# Fitting a helical minibinder to TsaB

On TsaB, a bacterial tRNA threonylcarbamoyladenosine biosynthesis protein, this site mixes oily helical surfaces with charged side chains. A binder has to cover the nonpolar patches without stranding a charge away from water. The structures and binding effects described here come from model predictions, so experiments could tell a different story.

Target sequence: MKNNILAIDTSTEYCLLSLKINNIIHNKIQYSPYSHMQYILQLINDFLQEKNITLSQICLLGYNLGPGNFTSLRIGIAIVESLSYVLNIPKVGISHLMILAEQSWKIKKIKNVISVIKCNKNLLYFAIYKRTLKGLWIGKKSECLLNYDIFFKKIILLKGIFTLISNIDQYIQNNIKKMLNKDLKIVFIKKFYSSENIISIINTIVLNKKKIKKHYQINYIKNIF

The starting 82-residue minibinder: SEDEETEEEAEAELAELFRELYGISLEEFRRISREAKEEVKGEDLTSYEGLKVFFIAQFRIHIEEFEASREFREELLEELEQ

The two are predicted to dock like this:
């Protein structure tokens, strides 16, 4: 039985697609700063045709739940919900902050990850994720929207070795570096645009024989507003 | 069981999320999807053209029933029909 997985990430100014075929992950990245449902549908179709498969051969849909660009997320989530319903394909939504934790792990192999996405000049989305020995991420309840003062207070209370994966400005990172001490080490990673980590997280869930719920997800959107 | 939600809890959270994003419940969105699917019965929904027809039907029904976010949905519908 083939385990073809399509991951769709519309959380940023890029439309990111990843497709697992025969245990190989293929990626497609398209700059799409304005939300275009027809364009996203066309991009999905073109990507599948390039790989000589149809939507009927997809057994699972993965997608980014946010936080991120609100308009793009609405369109992407609607597309995934509709495809899942119409074609009877199960779906799994993954928090953007958990996707960053997986990206950080692939780069540095550090189990404790601070995931941060800039919201505006005063606020950021924040989570602390810890990777288990089985590769699962714990930290769903830590996801929140913070101002920078509270963010710095949370950082200085940490002990141990962390990565901080983010898109925050360099001057903020420099301020964090001034706060470091003997009990706290932070390795900084600049996030990049990738949707394949959605598939990696899903594969880990499946390998641990956890049920794939149609709407298994960490819902962070409420904390945005 | 540590971070695990019951199916009922996960469904309730998703339903609330949909209401916030779209101004309708998830169950209403699924009902609209079902009606749109029946309306376009006979189209190949695994093809781009069939999916496009389905999404047009879905957003047309959605606009007619829920005035909230009408402007946004009309923009999407116009885009799809081009």
């Amino acid at each position: 039985m083939k385990n073809n997985i399509l991951a769709i990430d519309t959380s940023t100014e890029y439309c990111l697609l990843s497709l697992k075929i025969n245990n190989i992950i293929h990626n497609k990245i398209q700059y799409s700063p304005y939300s275009h449902m027809q364009y996203i549908l066309q991009l999905i179709n073109d990507f599948l045709q390039e790989k000589n498969i149809t939507l009927s051969q997809i057994c699972l849909l993965g997608y980014n739940l946010g936080p991120g660009n609100f308009t793009s997320l609405r369109i992407g989530i609607a597309i995934v919900e509709s495809l899942s319903y119409v074609l009877n394909i199960p779906k799994v939504g993954i928090s953007h902050l958990m996707i960053l934790a997986e990206q950080s792990w692939k780069i540095k192999k550090i189990k404790n990850v601070i995931s941060v996405i800039k919201c505006n000049k005063n606020l950021l989305y924040f989570a602390i994720y810890k990777r288990t020995l089985k590769g699962l991420w714990i930290g769903k309840k830590s996801e929140c929207l913070l101002n920078y003062d509270i963010f710095f207070k949370k950082i200085i209370l940490l002990k141990g070795i962390f990565t901080l994966i983010s898109n925050i400005d360099q001057y903020i990172q420099n301020n964090i570096k001034k706060m470091l001490n003997k009990d706290l080490k932070i390795v900084f990673i600049k996030k990049f645009y990738s949707s394949e980590n959605i598939i990696s997280i899903i594969n880990t869930i499946v390998l641990n024989k956890k049920k794939i719920k149609k709407h298994y997800q960490i819902n962070y959107i409420k904390n945005i507003f | 069981s540590e971070d695990e939600e019951t199916e009922e809890e996960a469904e309730a959270e998703l339903a609330e999320l949909f209401r916030e994003l779209y101004g309708i419940s998830l169950e209403e969105f699924r009902r609209i999807s079902r009606e749109a699917k029946e309306e376009v019965k006979g189209e190949d929904l695994t093809s781009y053209e069939g999916l496009k027809v389905f999404f047009i039907a879905q957003f047309r029904i959605h606009i007619e029933e829920f005035e909230a976010s009408r402007e946004f949905r009309e923009e999407l519908l116009e885009e799809l029909e081009q």

## The rim around target Y85 and V86

The first variant is L45K/L80Y. Binder L45, in a loop, rests on target V86, while L80, on helix 4, touches target M37 and Q38. Predicted affinity is essentially unchanged, and the starting design stays. K45 still reaches V86, probably through its hydrocarbon stem, and binder K37 picks up target Y85, but Y80 finds no lasting partner.

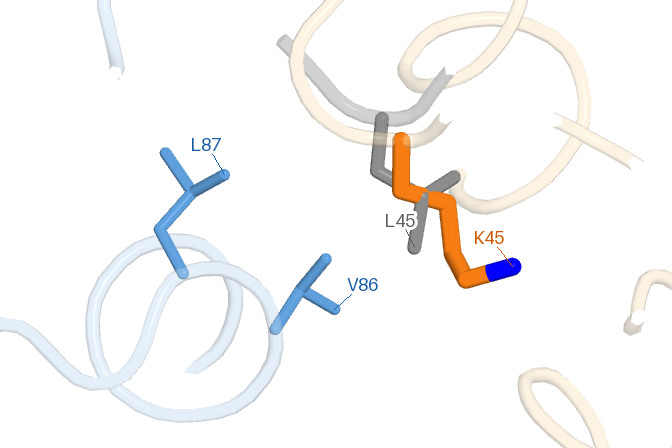
L45K beside target V86 and L87, with the old side chain gray, the new one orange and target residues blue. Throughout, dashed lines are the polar contacts of just the one model drawn; the text follows the consensus of the predictions, so the two can differ.

K37I replaces a helix 2 lysine that only grazes target V86. It makes little predicted difference and is not kept. Isoleucine lies against both Y85 and V86, so extra nonpolar contact here seems to add little.

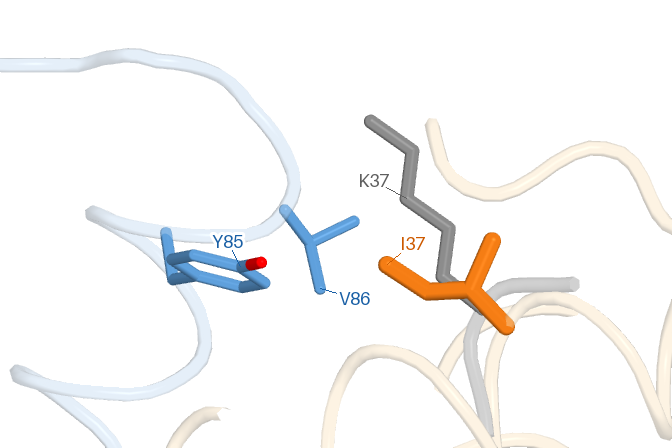
K37I with target Y85 and V86.

S33M/Y48F changes a helix 2 serine touching target Y85 and a helix 3 tyrosine touching target L41, Q42 and N45. Predicted affinity increases, making this the best design so far. M33 reaches target S82 as well as Y85, while F48 retains L41 and N45. Both mutations remove a hydroxyl, which may make burial cheaper, but neither can be credited separately.

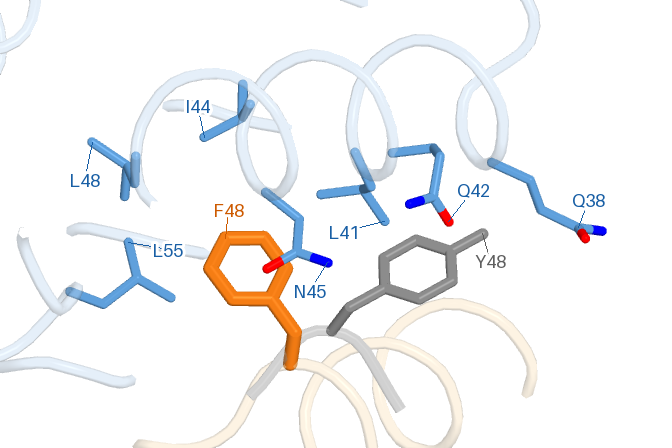
Y48F among target residues including L41, Q42 and N45.

## Helix 4 and the charges around target E81

L76V shortens a helix 4 leucine that now has no persistent target contact. Predicted affinity holds level, so leucine stays. The binder shifts, with V76 meeting target M37 and binder F18 settling against target I77, for no apparent net benefit.

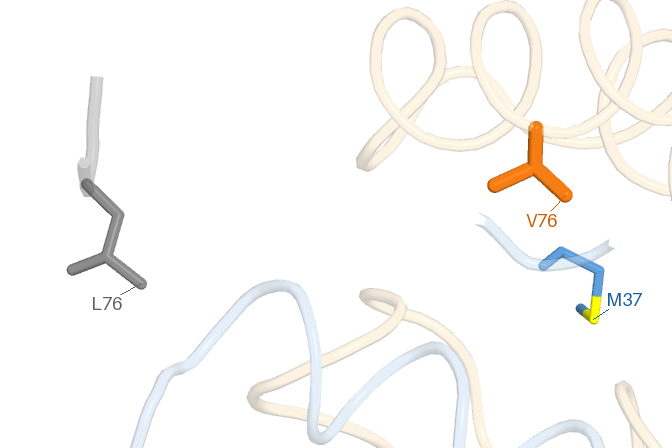
L76V near target M37, with the old binder overlaid on the new pose.

R30I removes a helix 2 arginine that forms a salt bridge with target E81 and sits near the like charge of target K91. The predicted loss is large, and arginine is retained. The variant cannot be placed reliably on the target. Isoleucine cannot pair with E81, which likely outweighs any relief from repulsion.

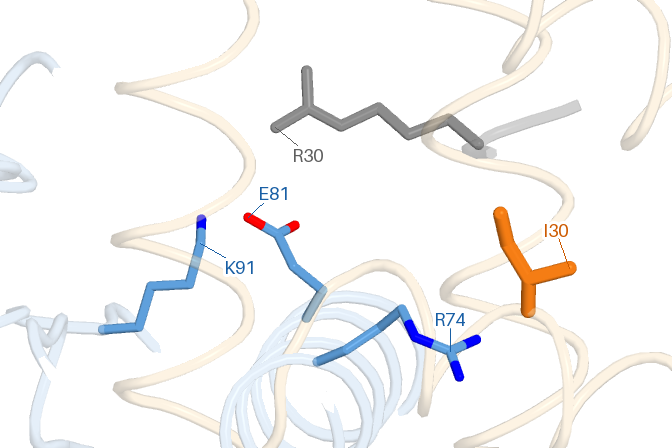
R30I overlaid on the earlier pose, with target R74, E81 and K91.

One turn away, L26K puts lysine in place of a leucine that brushes target E81. This is expected to hurt badly and is dropped. No convincing binding arrangement emerges, despite the nearby opposite charge. So faint a contact does not explain the loss, though leucine may support the binder's own fold.

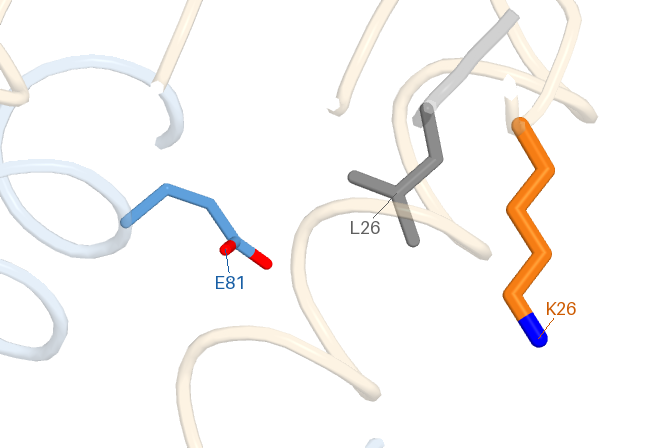
L26K overlaid on the earlier pose, beside target E81.

## Along the target from F70 to V86

L21P/L45Y alters two binder leucines, one on helix 1 against target F70 and one in the loop against target V86. Predicted affinity decreases, and both leucines remain. The variant's placement is uncertain. Proline's tendency to break helices makes it a suspect, but the tyrosine could also contribute.

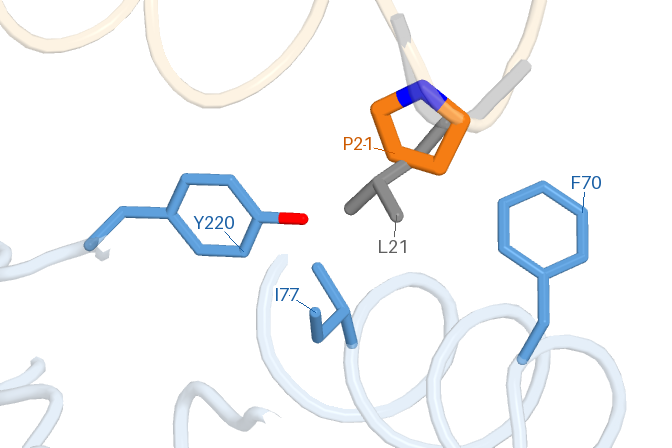
L21P overlaid on the earlier pose, with target F70, I77 and Y220.

In M33Y/L80S, the outgoing methionine lies on target S82 and Y85, while the leucine currently lacks a steady partner. The pair is predicted to destabilize the complex severely and is discarded. Its contacts cannot be assigned with confidence. A rigid ring may not fit where methionine can bend, and serine may weaken helix 4.

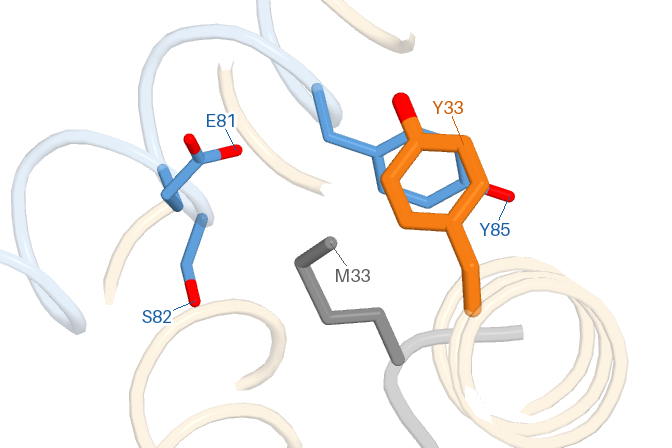
M33Y overlaid on the earlier pose, with target E81, S82 and Y85.

L21R/Y22G changes neighbors on helix 1. L21 touches target F70, and Y22 lies against target R74 and A78 while hydrogen bonding to their backbone. The result is a predicted loss, so neither mutation is kept. No dependable pose is found. Glycine gives up both ring and hydroxyl, and arginine brings charge to an oily contact, so either could be responsible.

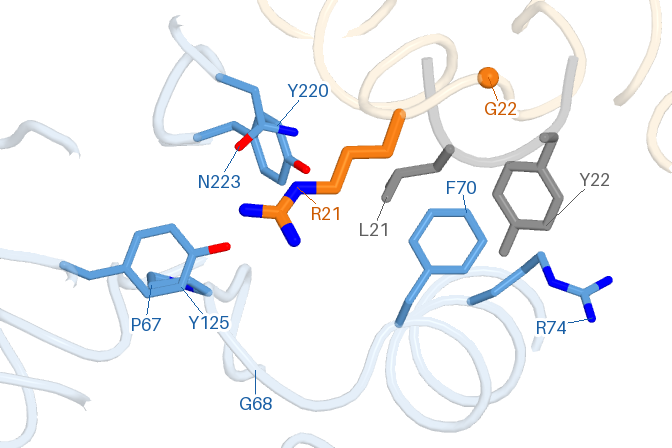
L21R/Y22G overlaid on the earlier pose, with target residues including F70 and R74.

F18I exchanges a helix 1 ring, only lightly touching target I77 and E81, for a smaller branched side chain. Predicted affinity is much higher, and this becomes the best design so far. I18 itself just skims I77, but the binder moves: its E13 and L17 now meet target L65, and its L21 meets target L73. Removing bulk plausibly lets the whole helix seat better.

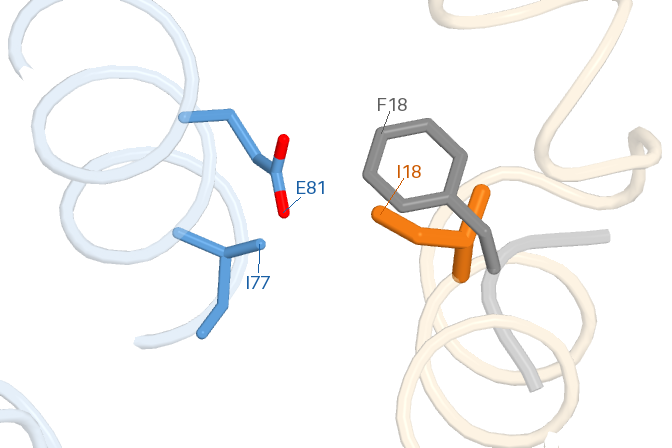
F18I beside target I77 and E81.

## Around target R74 and A78

F72Y adds a hydroxyl to a helix 4 ring resting on target R74. Predicted affinity is lower, so phenylalanine stays. Y72 still touches R74, and binder E79 gains a salt bridge to that arginine but stops leaning on target H36. Binder E20 and E75 also lose target F70 and T71, respectively. The new charge pair apparently fails to repay the lost packing.

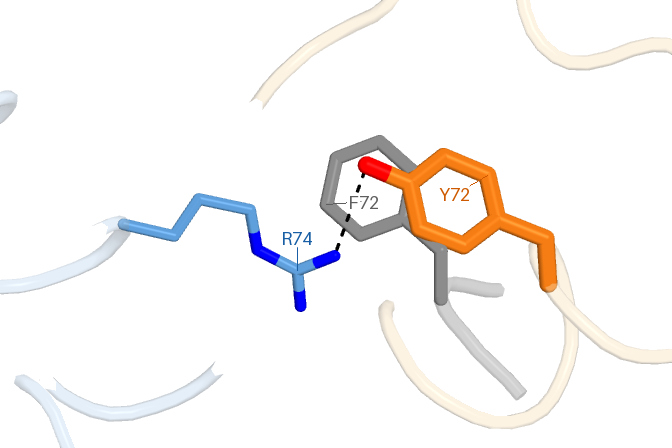
F72Y next to target R74.

F29Y/M33D changes two helix 2 residues: F29 contacts target A78 and E81, and M33 contacts target E81, S82 and Y85. A steep predicted loss rules the pair out, and there is no trustworthy pose to inspect. Aspartate would put negative charge beside E81, and the tyrosine hydroxyl may be costly to bury.

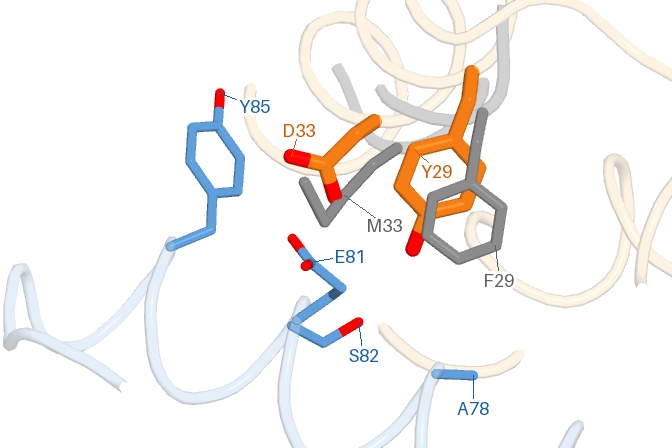
F29Y/M33D overlaid on the earlier pose, with target A78, E81, S82 and Y85.

R73W/L76V replaces two helix 4 residues, neither in consistent contact with the target. Together they are predicted to stabilize the complex greatly, and both join the best design so far. W73 covers target A78, which binder F29 relinquishes, and V76 sits against target M37 and I75. Since L76V alone was neutral, tryptophan may be the main contributor, its broad ring suiting the space over a small alanine. That comparison predates F18I, however, and the mutations may cooperate.

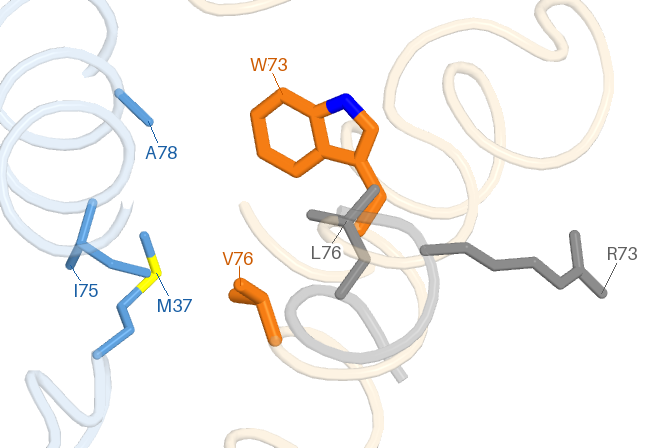
R73W/L76V with target M37, I75 and A78.

Y22W/K52T swaps the tyrosine that hydrogen bonds to the backbone of target R74 and A78, along with a helix 3 lysine grazing target Q38. Predicted affinity decreases sharply, and the variant is set aside. W22 touches R74, I77 and A78 but makes neither hydrogen bond, and binder W73 loses A78. T52 has no stable contact. Lost bonds and crowding between rings are plausible causes, though K52T may share the blame.

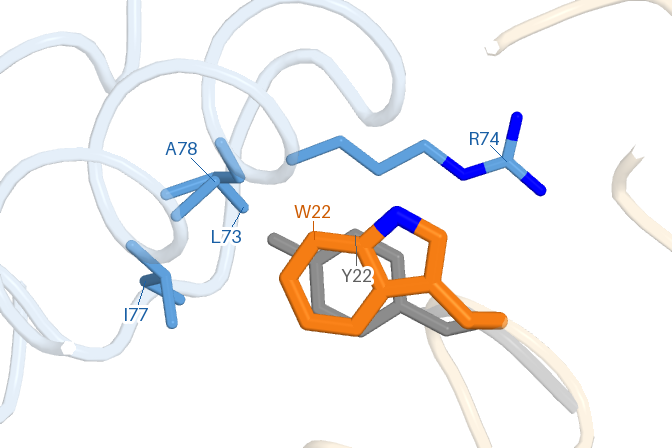
Y22W among target L73, R74, I77 and A78.

## The binder's loops

S69G strips the side chain from a loop serine in slight contact with target R74. This is expected to hurt considerably, so serine stays. G69 makes no regular contact, and binder Y22 gains packing against target A78, neither of which accounts for so large an effect. Glycine may loosen the loop that positions helix 4.

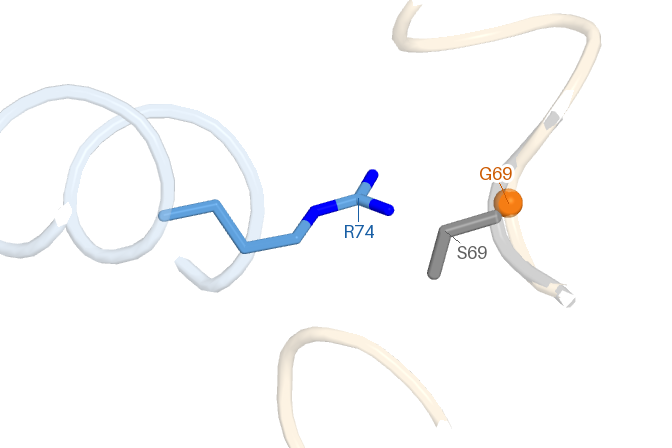
S69G near target R74.

E5M/I32V changes a loop glutamate that skims target K140 and a helix 2 isoleucine with no sustained target contact. Predicted affinity is about the same, and neither is adopted. M5 lies against K140 while V32 stays out of contact, suggesting that this peripheral packing is worth little.

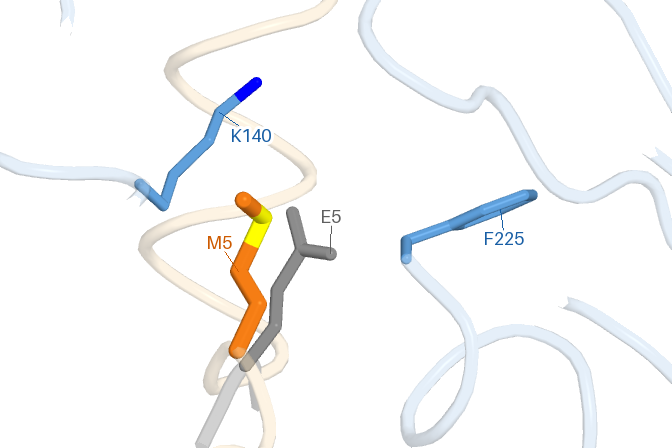
E5M with target K140 and F225.

## The whole interface

The best design overall carries F18I/S33M/Y48F/R73W/L76V. Its predicted affinity is far higher than the starting design's, and its interface is modelled with confidence.

Final sequence: SEDEETEEEAEAELAELIRELYGISLEEFRRIMREAKEEVKGEDLTSFEGLKVFFIAQFRIHIEEFEASREFWEEVLEELEQ

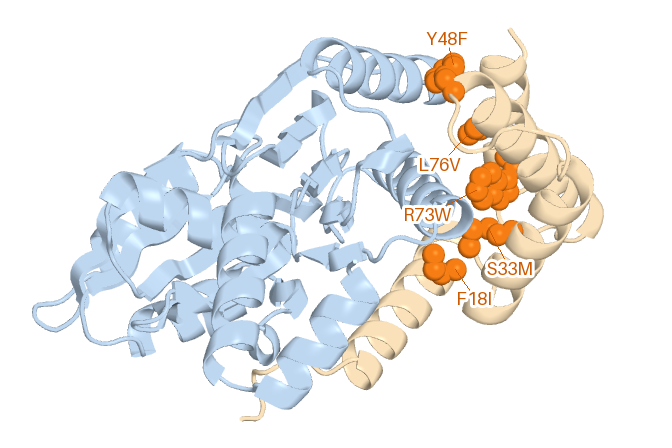
The final complex, with the target pale blue, the binder pale orange and side chains that differ from the start shown as orange spheres.

The predictions favor a broad nonpolar face. On binder helix 3, F48, L51, F54, F55 and F59 cover a surface that includes target M37, L41, I79, L83 and V86, with binder Q58 hydrogen bonding to target S82. Helix 1 contributes L17 and L21 around target I77, and does better with isoleucine than phenylalanine at 18. The favored combinations also put flexible methionine at binder position 33, tryptophan at 73 over target A78, and valine at 76, while keeping phenylalanine at 72.

They also favor retaining binder Y22 for its backbone hydrogen bonds, along with L26, R30 and S69. Substitutions to avoid include lysine at 26, isoleucine at 30, glycine at 69 and tyrosine at 72. Paired variants add cautions against proline or arginine at 21, glycine or tryptophan at 22, tyrosine at 29, and tyrosine or aspartate at 33. Extra hydrophobic contact at the rim brings little predicted gain.